Shaping a nanobody against a DUF7344 domain-containing protein

The starting design is a nanobody modelled against a DUF7344 domain-containing protein from unclassified Halobacteriales, where it sits on a largely helical surface. All structures and binding outcomes here come from computation, not measurement.

Target sequence: MSTSSSPAERTGTADLTTDERHRLLSNDRRRATLAVLGDRTAPVKLADLAAAVANRMTDADAADEELVDRMKASLHHAHLPKMDSLGVVEYEPGTCRVESYRPVPDAAVI

Starting nanobody: QVQLVESGGGLVQVGGSLRLSCVVSGSIDDNYAIGWYRQAPGKRREMVADIFNDGVTFYAGSVKGRFTISRDNAKKTSYLQMNNVKPEDTGVYYCRLDSWGDYWGQGTQVTVSS

Folding the sequences together gives this model.
Amino acid sequence: MSTSSSPAERTGTADLTTDERHRLLSNDRRRATLAVLGDRTAPVKLADLAAAVANRMTDADAADEELVDRMKASLHHAHLPKMDSLGVVEYEPGTCRVESYRPVPDAAVI
Amino acid sequence: QVQLVESGGGLVQVGGSLRLSCVVSGSIDDNYAIGWYRQAPGKRREMVADIFNDGVTFYAGSVKGRFTISRDNAKKTSYLQMNNVKPEDTGVYYCRLDSWGDYWGQGTQVTVSS
Repeated sequence: MSTSSSPAERTGTADLTTDERHRLLSNDRRRATLAVLGDRTAPVKLADLAAAVANRMTDADAADEELVDRMKASLHHAHLPKMDSLGVVEYEPGTCRVESYRPVPDAAVI
Repeated sequence: QVQLVESGGGLVQVGGSLRLSCVVSGSIDDNYAIGWYRQAPGKRREMVADIFNDGVTFYAGSVKGRFTISRDNAKKTSYLQMNNVKPEDTGVYYCRLDSWGDYWGQGTQVTVSS
């Protein structure tokens, strides 16, 4: 039967080439973003996403405001738009919200 | 293929100044930050400063007021002006292009001596 089974409403697994998947997963901020989104129910505000991603990536007990603000800028400008263009997330830059996300297939295997 | 080449590292006396440069070659995405990180022996690599293509900057608290990041988009170059340097500024300084590709330079050594 089907090769994938999505738990999300109308979202399925992301349909990525091997190269696209490799590039997507090569960046620690994008990997952390996918992990945070997997633990959350869409929609997710950029501010909340950035705080959670920053917290996962810091050695301290919690990320400070400067680190969170920088993560917001990085996700908004560099990462979420490209993840959207690949179909991994649905990012609305006008409202700064991730409206949905699709699981990345075989991330644990590779 | 994107490449980053750092230059300008070396010895500098406490209280002195040093200017690092990072030249980016190749095609890059529209939205990105170019930044500087540093690593002292036995420590984790830490952010020093970032500058986005729209001019927004971020600084680590330990360098704010002493270091200035700038960029020349026409030359695809970032500069880190290090003023009033301290012994704790010693380390390898890396240029990073925070884009979809996420690229790093090879590093340039900065050593602060008395």

Numbering runs sequentially along each chain rather than following an antibody scheme. The binder's CDR1 reaches target H77 and K82, while CDR2 lies along the helix bearing target R70, A73 and S74. CDR3 meets target N27, R29 and H79 and rests W100 among nonpolar and long basic side chains. The framework adds contacts with target D59 and R70.

Every substitution is in the binder, and each step is compared with the incumbent, the best design so far.

F58 in CDR2 packs against target D69, R70 and A73, while R96 in CDR3 pairs with target D28 and lies near target R29. What is the verdict on F58→T with R96→D?

Prediction: Strongly detrimental. No reliable pose emerges. Losing the ring's packing or reversing the charge could each be responsible.

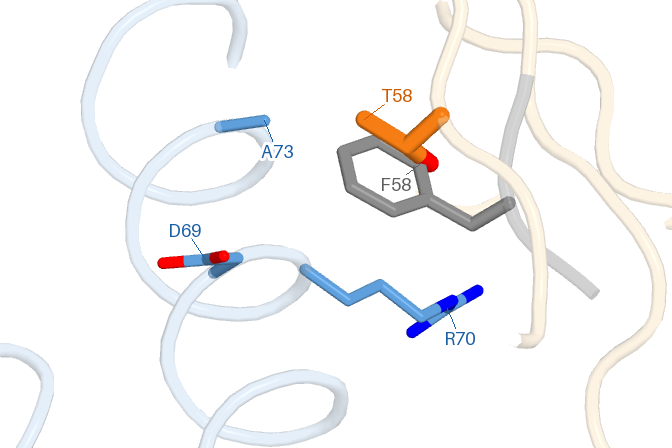
F58→T beside target D69, R70 and A73, with the old side chain gray, the new one orange and target residues blue. The close-ups each come from a single predicted structure, whose polar contacts are dashed; the text follows the consensus of the predictions, so the two can differ.

F52 in CDR2 lies against target A73, S74 and H77. How does F52→Y change affinity?

Prediction: It probably raises it. Tyrosine keeps that packing and hydrogen-bonds to the backbone of target S74, although binder D102 loses its bond to target N27. The hydroxyl likely adds a polar anchor without sacrificing the ring. This variant becomes the incumbent.

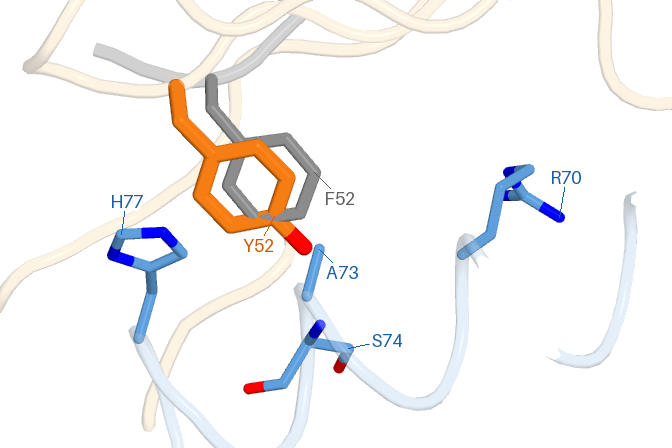
F52→Y beside target R70, A73, S74 and H77.

W100 packs against target L24, R30, K82, M83 and L86, and its backbone bonds to R30. How does W100→E look for binding?

Prediction: Very poor, with no dependable pose. Despite the positive charges nearby, glutamate probably cannot replace a broad ring that covers nonpolar surface.

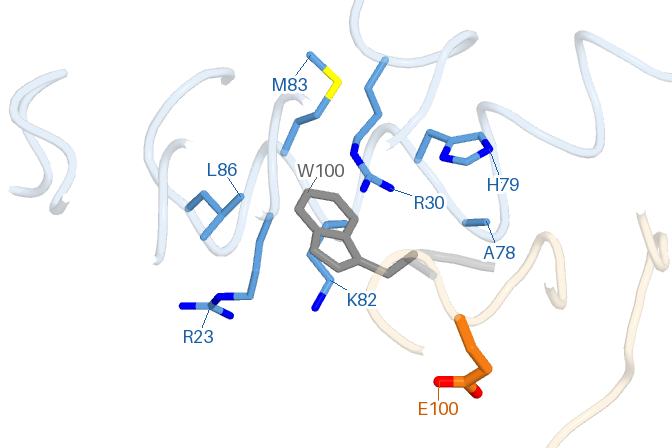
W100→E among target R30, K82, M83 and L86.

F58 rests on target D69, R70 and A73, and R96 sits near target R29. D98 in CDR3 forms a salt bridge with that arginine and hydrogen bonds with target S74 and H79. Is binding enhanced by F58→Y, R96→P and D98→T?

Prediction: No, greatly diminished, and the model cannot place the binder with confidence. Threonine removes a well-paired charge and proline may distort the base of the loop, but their effects cannot be separated.

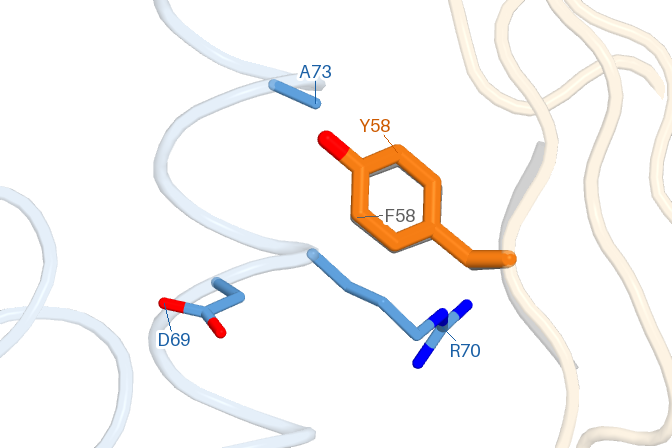
F58→Y, laid onto the earlier design's pose, near target D69, R70 and A73.

D50 in CDR2 forms a salt bridge with target R70. What does D50→E do to complex formation?

Prediction: It leaves it about the same. Glutamate keeps the bridge, suggesting that the flexible arginine accommodates either length of acid. The incumbent keeps D50.

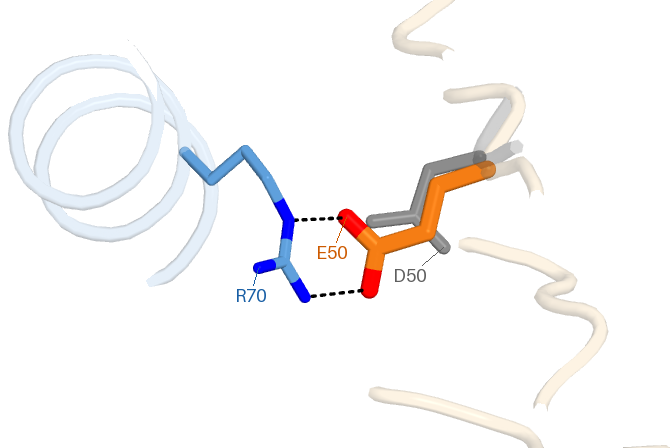
D50→E beside target R70.

F58 covers target D69, R70 and A73, whereas Y59 only grazes target E66 and D102 only grazes target N27. How would F58→L, Y59→K and D102→E change the interaction?

Prediction: They would weaken it, leaving the pose uncertain. F58 has the most contact to lose, so the missing ring is a plausible but unproven cause.

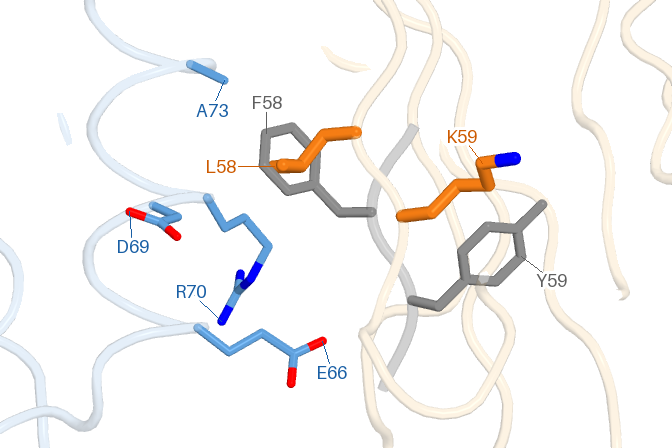
F58→L and Y59→K near target E66, D69, R70 and A73.

Y52 packs along target A73, S74 and H77 and bonds to the S74 backbone, D54 brushes target H77, and D98 links target R29, S74 and H79. What is the verdict on Y52→F, D54→Y and D98→G?

Prediction: Severely detrimental, with no credible pose. The step undoes the helpful hydroxyl and removes the side chain behind D98's polar network, and both probably contribute.

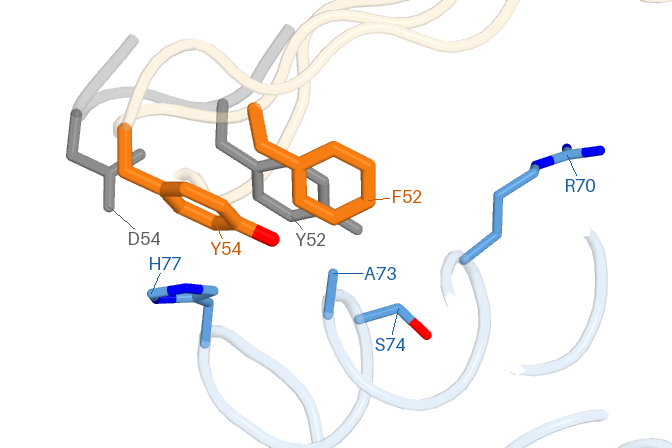
Y52→F and D54→Y near target R70, A73, S74 and H77.

Y52 lies on target A73, S74 and H77, and W100 nestles among target L24, R30, K82, M83 and L86. How do Y52→V and W100→Y change affinity?

Prediction: They probably lower it sharply. No trustworthy pose is found. Both side chains shrink, which may leave too little packing, though tyrosine at 100 is not tested alone.

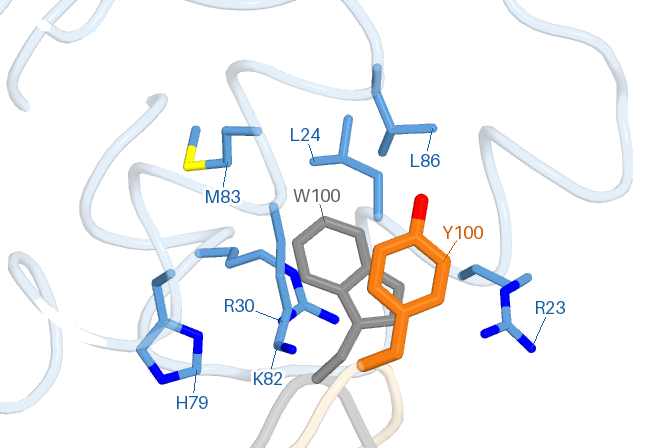
W100→Y among target L24, R30, K82, M83 and L86.

Binder D30 in CDR1 pairs with target K82, D50 pairs with target R70, and Y52 bonds to the backbone of target S74. How do D30→N, D50→S and Y52→F look for binding?

Prediction: Very poor; the binder finds no settled placement. Removing two acids that face basic residues, along with the hydroxyl, likely costs too much polar attraction.

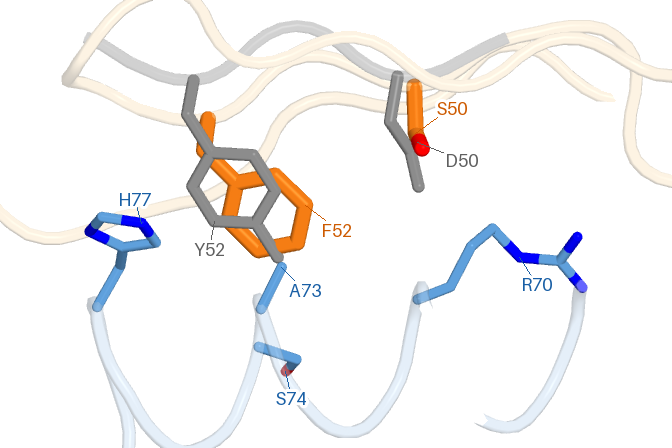
Y52→F and D50→S near target R70, A73, S74 and H77.

In the incumbent, R96's only notable encounter is with the like charge of target R29. Is binding enhanced by R96→S?

Prediction: No, greatly diminished, and no firm pose remains. The contacts do not explain this, since removing a repulsion ought to help. The arginine may support the shape of CDR3 or its neighbouring acids.

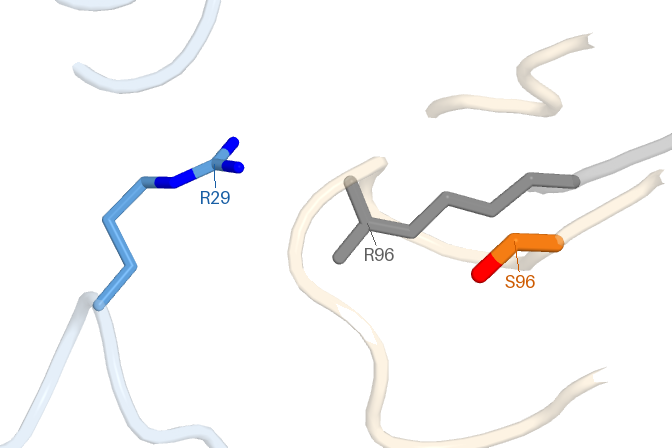
R96→S near target R29.

Y52 contacts target A73, S74 and H77, while W100 spans target L24, R30, K82, M83 and L86. What do Y52→T and W100→E do to complex formation?

Prediction: They strongly disfavour it, giving no convincing pose. W100→E is already damaging alone, so this says little about threonine at 52.

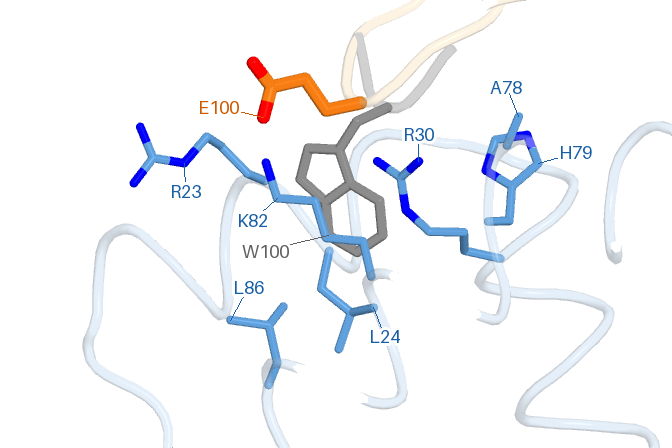
W100→E, laid onto the earlier design's pose, near target L24, R30, K82 and L86.

N31 in CDR1 lightly touches target H77 and A78, F58 packs on target D69, R70 and A73, and D98 engages target R29, S74 and H79. How would N31→T, F58→Y and D98→Y change the interaction?

Prediction: They would weaken it greatly, and the placement is unreliable. Trading D98's compact charge for a bulky ring is a likely cause, though the other substitutions may share the blame.

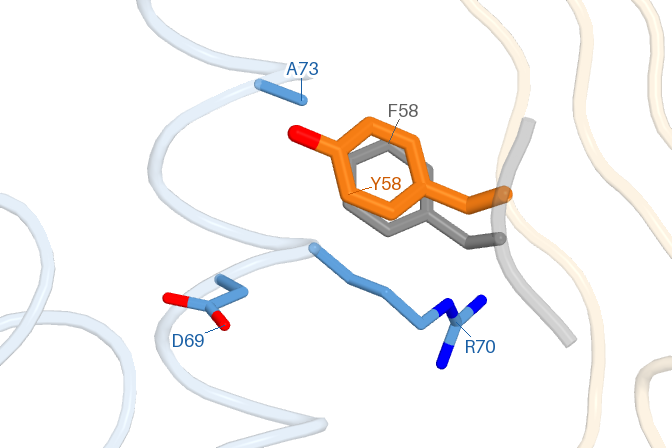
F58→Y beside target D69, R70 and A73.

In CDR1, I28 has no lasting target contact and N31 skims target H77 and A78. What is the verdict on I28→D with N31→D?

Prediction: Highly beneficial. Binder D28 forms a salt bridge with target R23, and the backbone of D31 bonds to target K82. Binder D29 pairs with K82 too, and binder D98 and S99 gain bonds to target N27, while W100 loses touch with target L24 and M83. Extra negative charge probably suits this basic patch, though neither substitution can be credited alone. The pair joins Y52 in the incumbent.

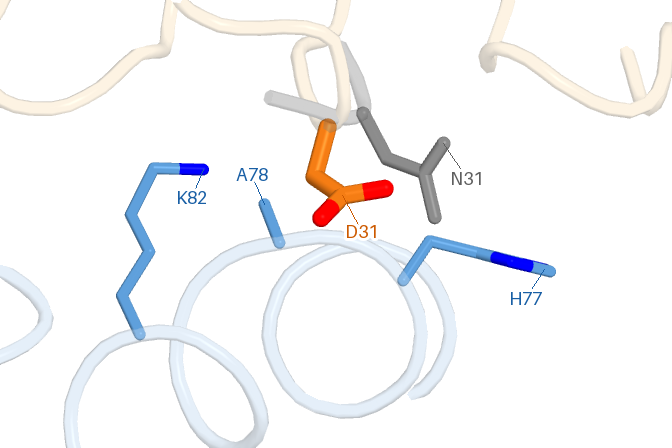
N31→D near target H77, A78 and K82.

F58 still lies on target D69, R70 and A73, with R96 near target R29. How do F58→E and R96→W change affinity?

Prediction: They probably lower it a great deal. W96 packs against target R29 and R70, but E58 scarcely reaches the ring's former partners, and binder D28 loses its bridge to target R23. The new packing apparently cannot make up for the losses.

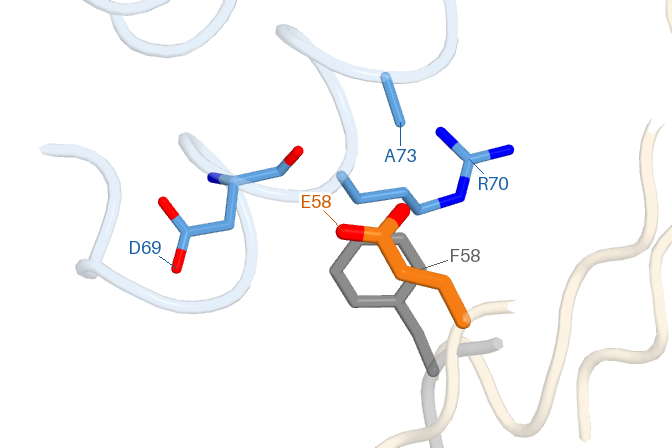
F58→E beside target D69, R70 and A73.

Binder D28 pairs with target R23 and D50 with target R70, while Y59 makes no persistent contact. How do D28→F, D50→Y and Y59→N look for binding?

Prediction: Very poor. None of the new residues holds a contact, the binder shifts, and its D29 and D31 let go of target K82. Replacing two paired acids with rings plausibly unsettles the fit.

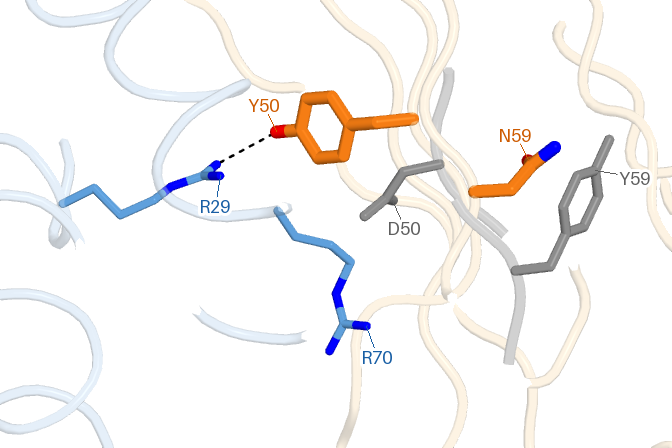
D50→Y and Y59→N near target R29 and R70.

A33 in CDR1 and G55 in CDR2 have no regular target contact, while D54 now packs against and hydrogen-bonds to target H77. Is binding enhanced by A33→F, D54→A and G55→D?

Prediction: Yes, enhanced. F33 packs against target A73, S74 and H77, and binder V56 gains contact with H77, while A54 and D55 hold no contacts. Binder Y37 and D50 lose their bonds to target R70, and Y52 leaves target A73. Better coverage of the helix likely outweighs these losses, although F33 is not tested alone. All three substitutions enter the incumbent.

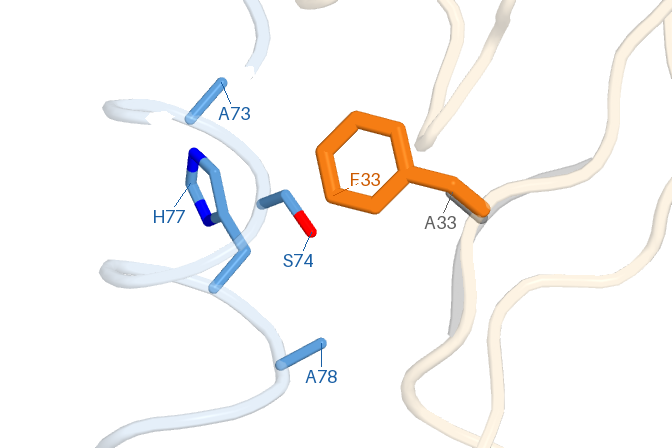
A33→F beside target A73, S74, H77 and A78.

R96 remains near target R29, and the backbone of G101 bonds to target N27. What do R96→W and G101→M do to complex formation?

Prediction: They strongly disfavour it. W96 only brushes target R29 and R70, and M101 target S26 and N27. Binder D50 regains its salt bridge, but D31 loses target K82, F33 loses A73 and V56 loses H77. The added bulk may push CDR3 out of position.

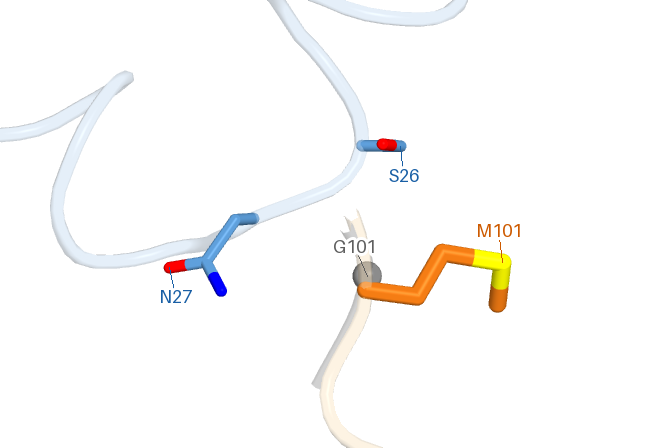
G101→M near target S26 and N27.

Y52 rests on target H77, and G101 bonds to target N27. W100 packs against target R23, R30, K82 and L86, with backbone bonds to S26 and R30. How would Y52→V, W100→D and G101→V change the interaction?

Prediction: They would weaken it severely, with no reliable pose. Losing both rings probably strips away packing, and valine may restrict the backbone at 101.

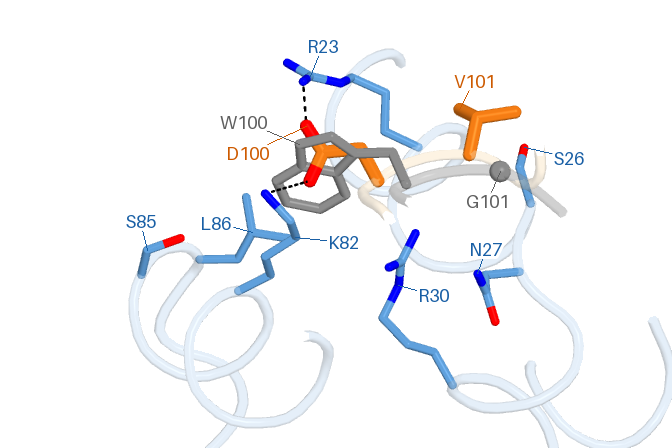
W100→D and G101→V near target R23, N27, R30, K82 and L86.

The best design overall carries I28→D, N31→D, A33→F, F52→Y, D54→A and G55→D. It is predicted to bind far better than the start, with a confidently modelled interface.

Final nanobody: QVQLVESGGGLVQVGGSLRLSCVVSGSDDDDYFIGWYRQAPGKRREMVADIYNADVTFYAGSVKGRFTISRDNAKKTSYLQMNNVKPEDTGVYYCRLDSWGDYWGQGTQVTVSS

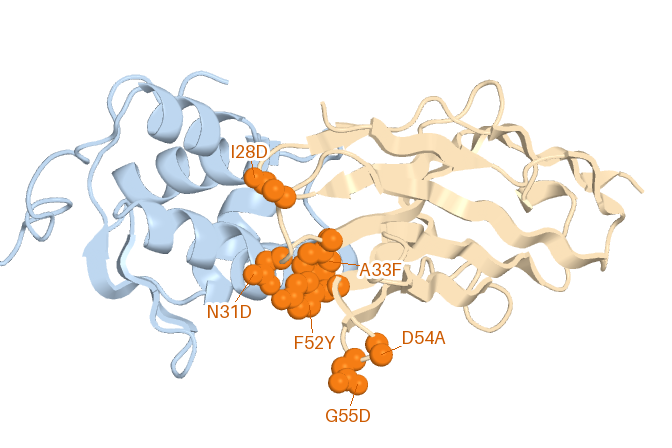
The final complex, with the target pale blue, the binder pale orange and side chains that differ from the start as orange spheres.

The predictions favour a binder that offers this target acids for its basic patches and rings for its helical surface. In CDR3, they favour the large W100 against target R23, R30, K82 and L86, and the acidic D98 between target N27, R29, S74 and H79. Binder S99 and G101 add backbone bonds to target N27. Keeping R96 is also favoured, for reasons its contacts do not reveal.

In CDR1, they favour acids near target R23 and K82, although binder D28's salt bridge is not evident in the final model. Along the helix from target D69 to H77, they favour the aromatic F33, Y52 and F58, supported by the nonpolar M47 and V56. Binder position 50 accepts either acid where tested, and its salt bridge appears dispensable in the final design.

The predictions discourage an acid at binder position 100 and any of the tested replacements for R96. Variants that replace F58 or D98, enlarge G101 or strip acids from CDR1 also fare worse, though always alongside other substitutions.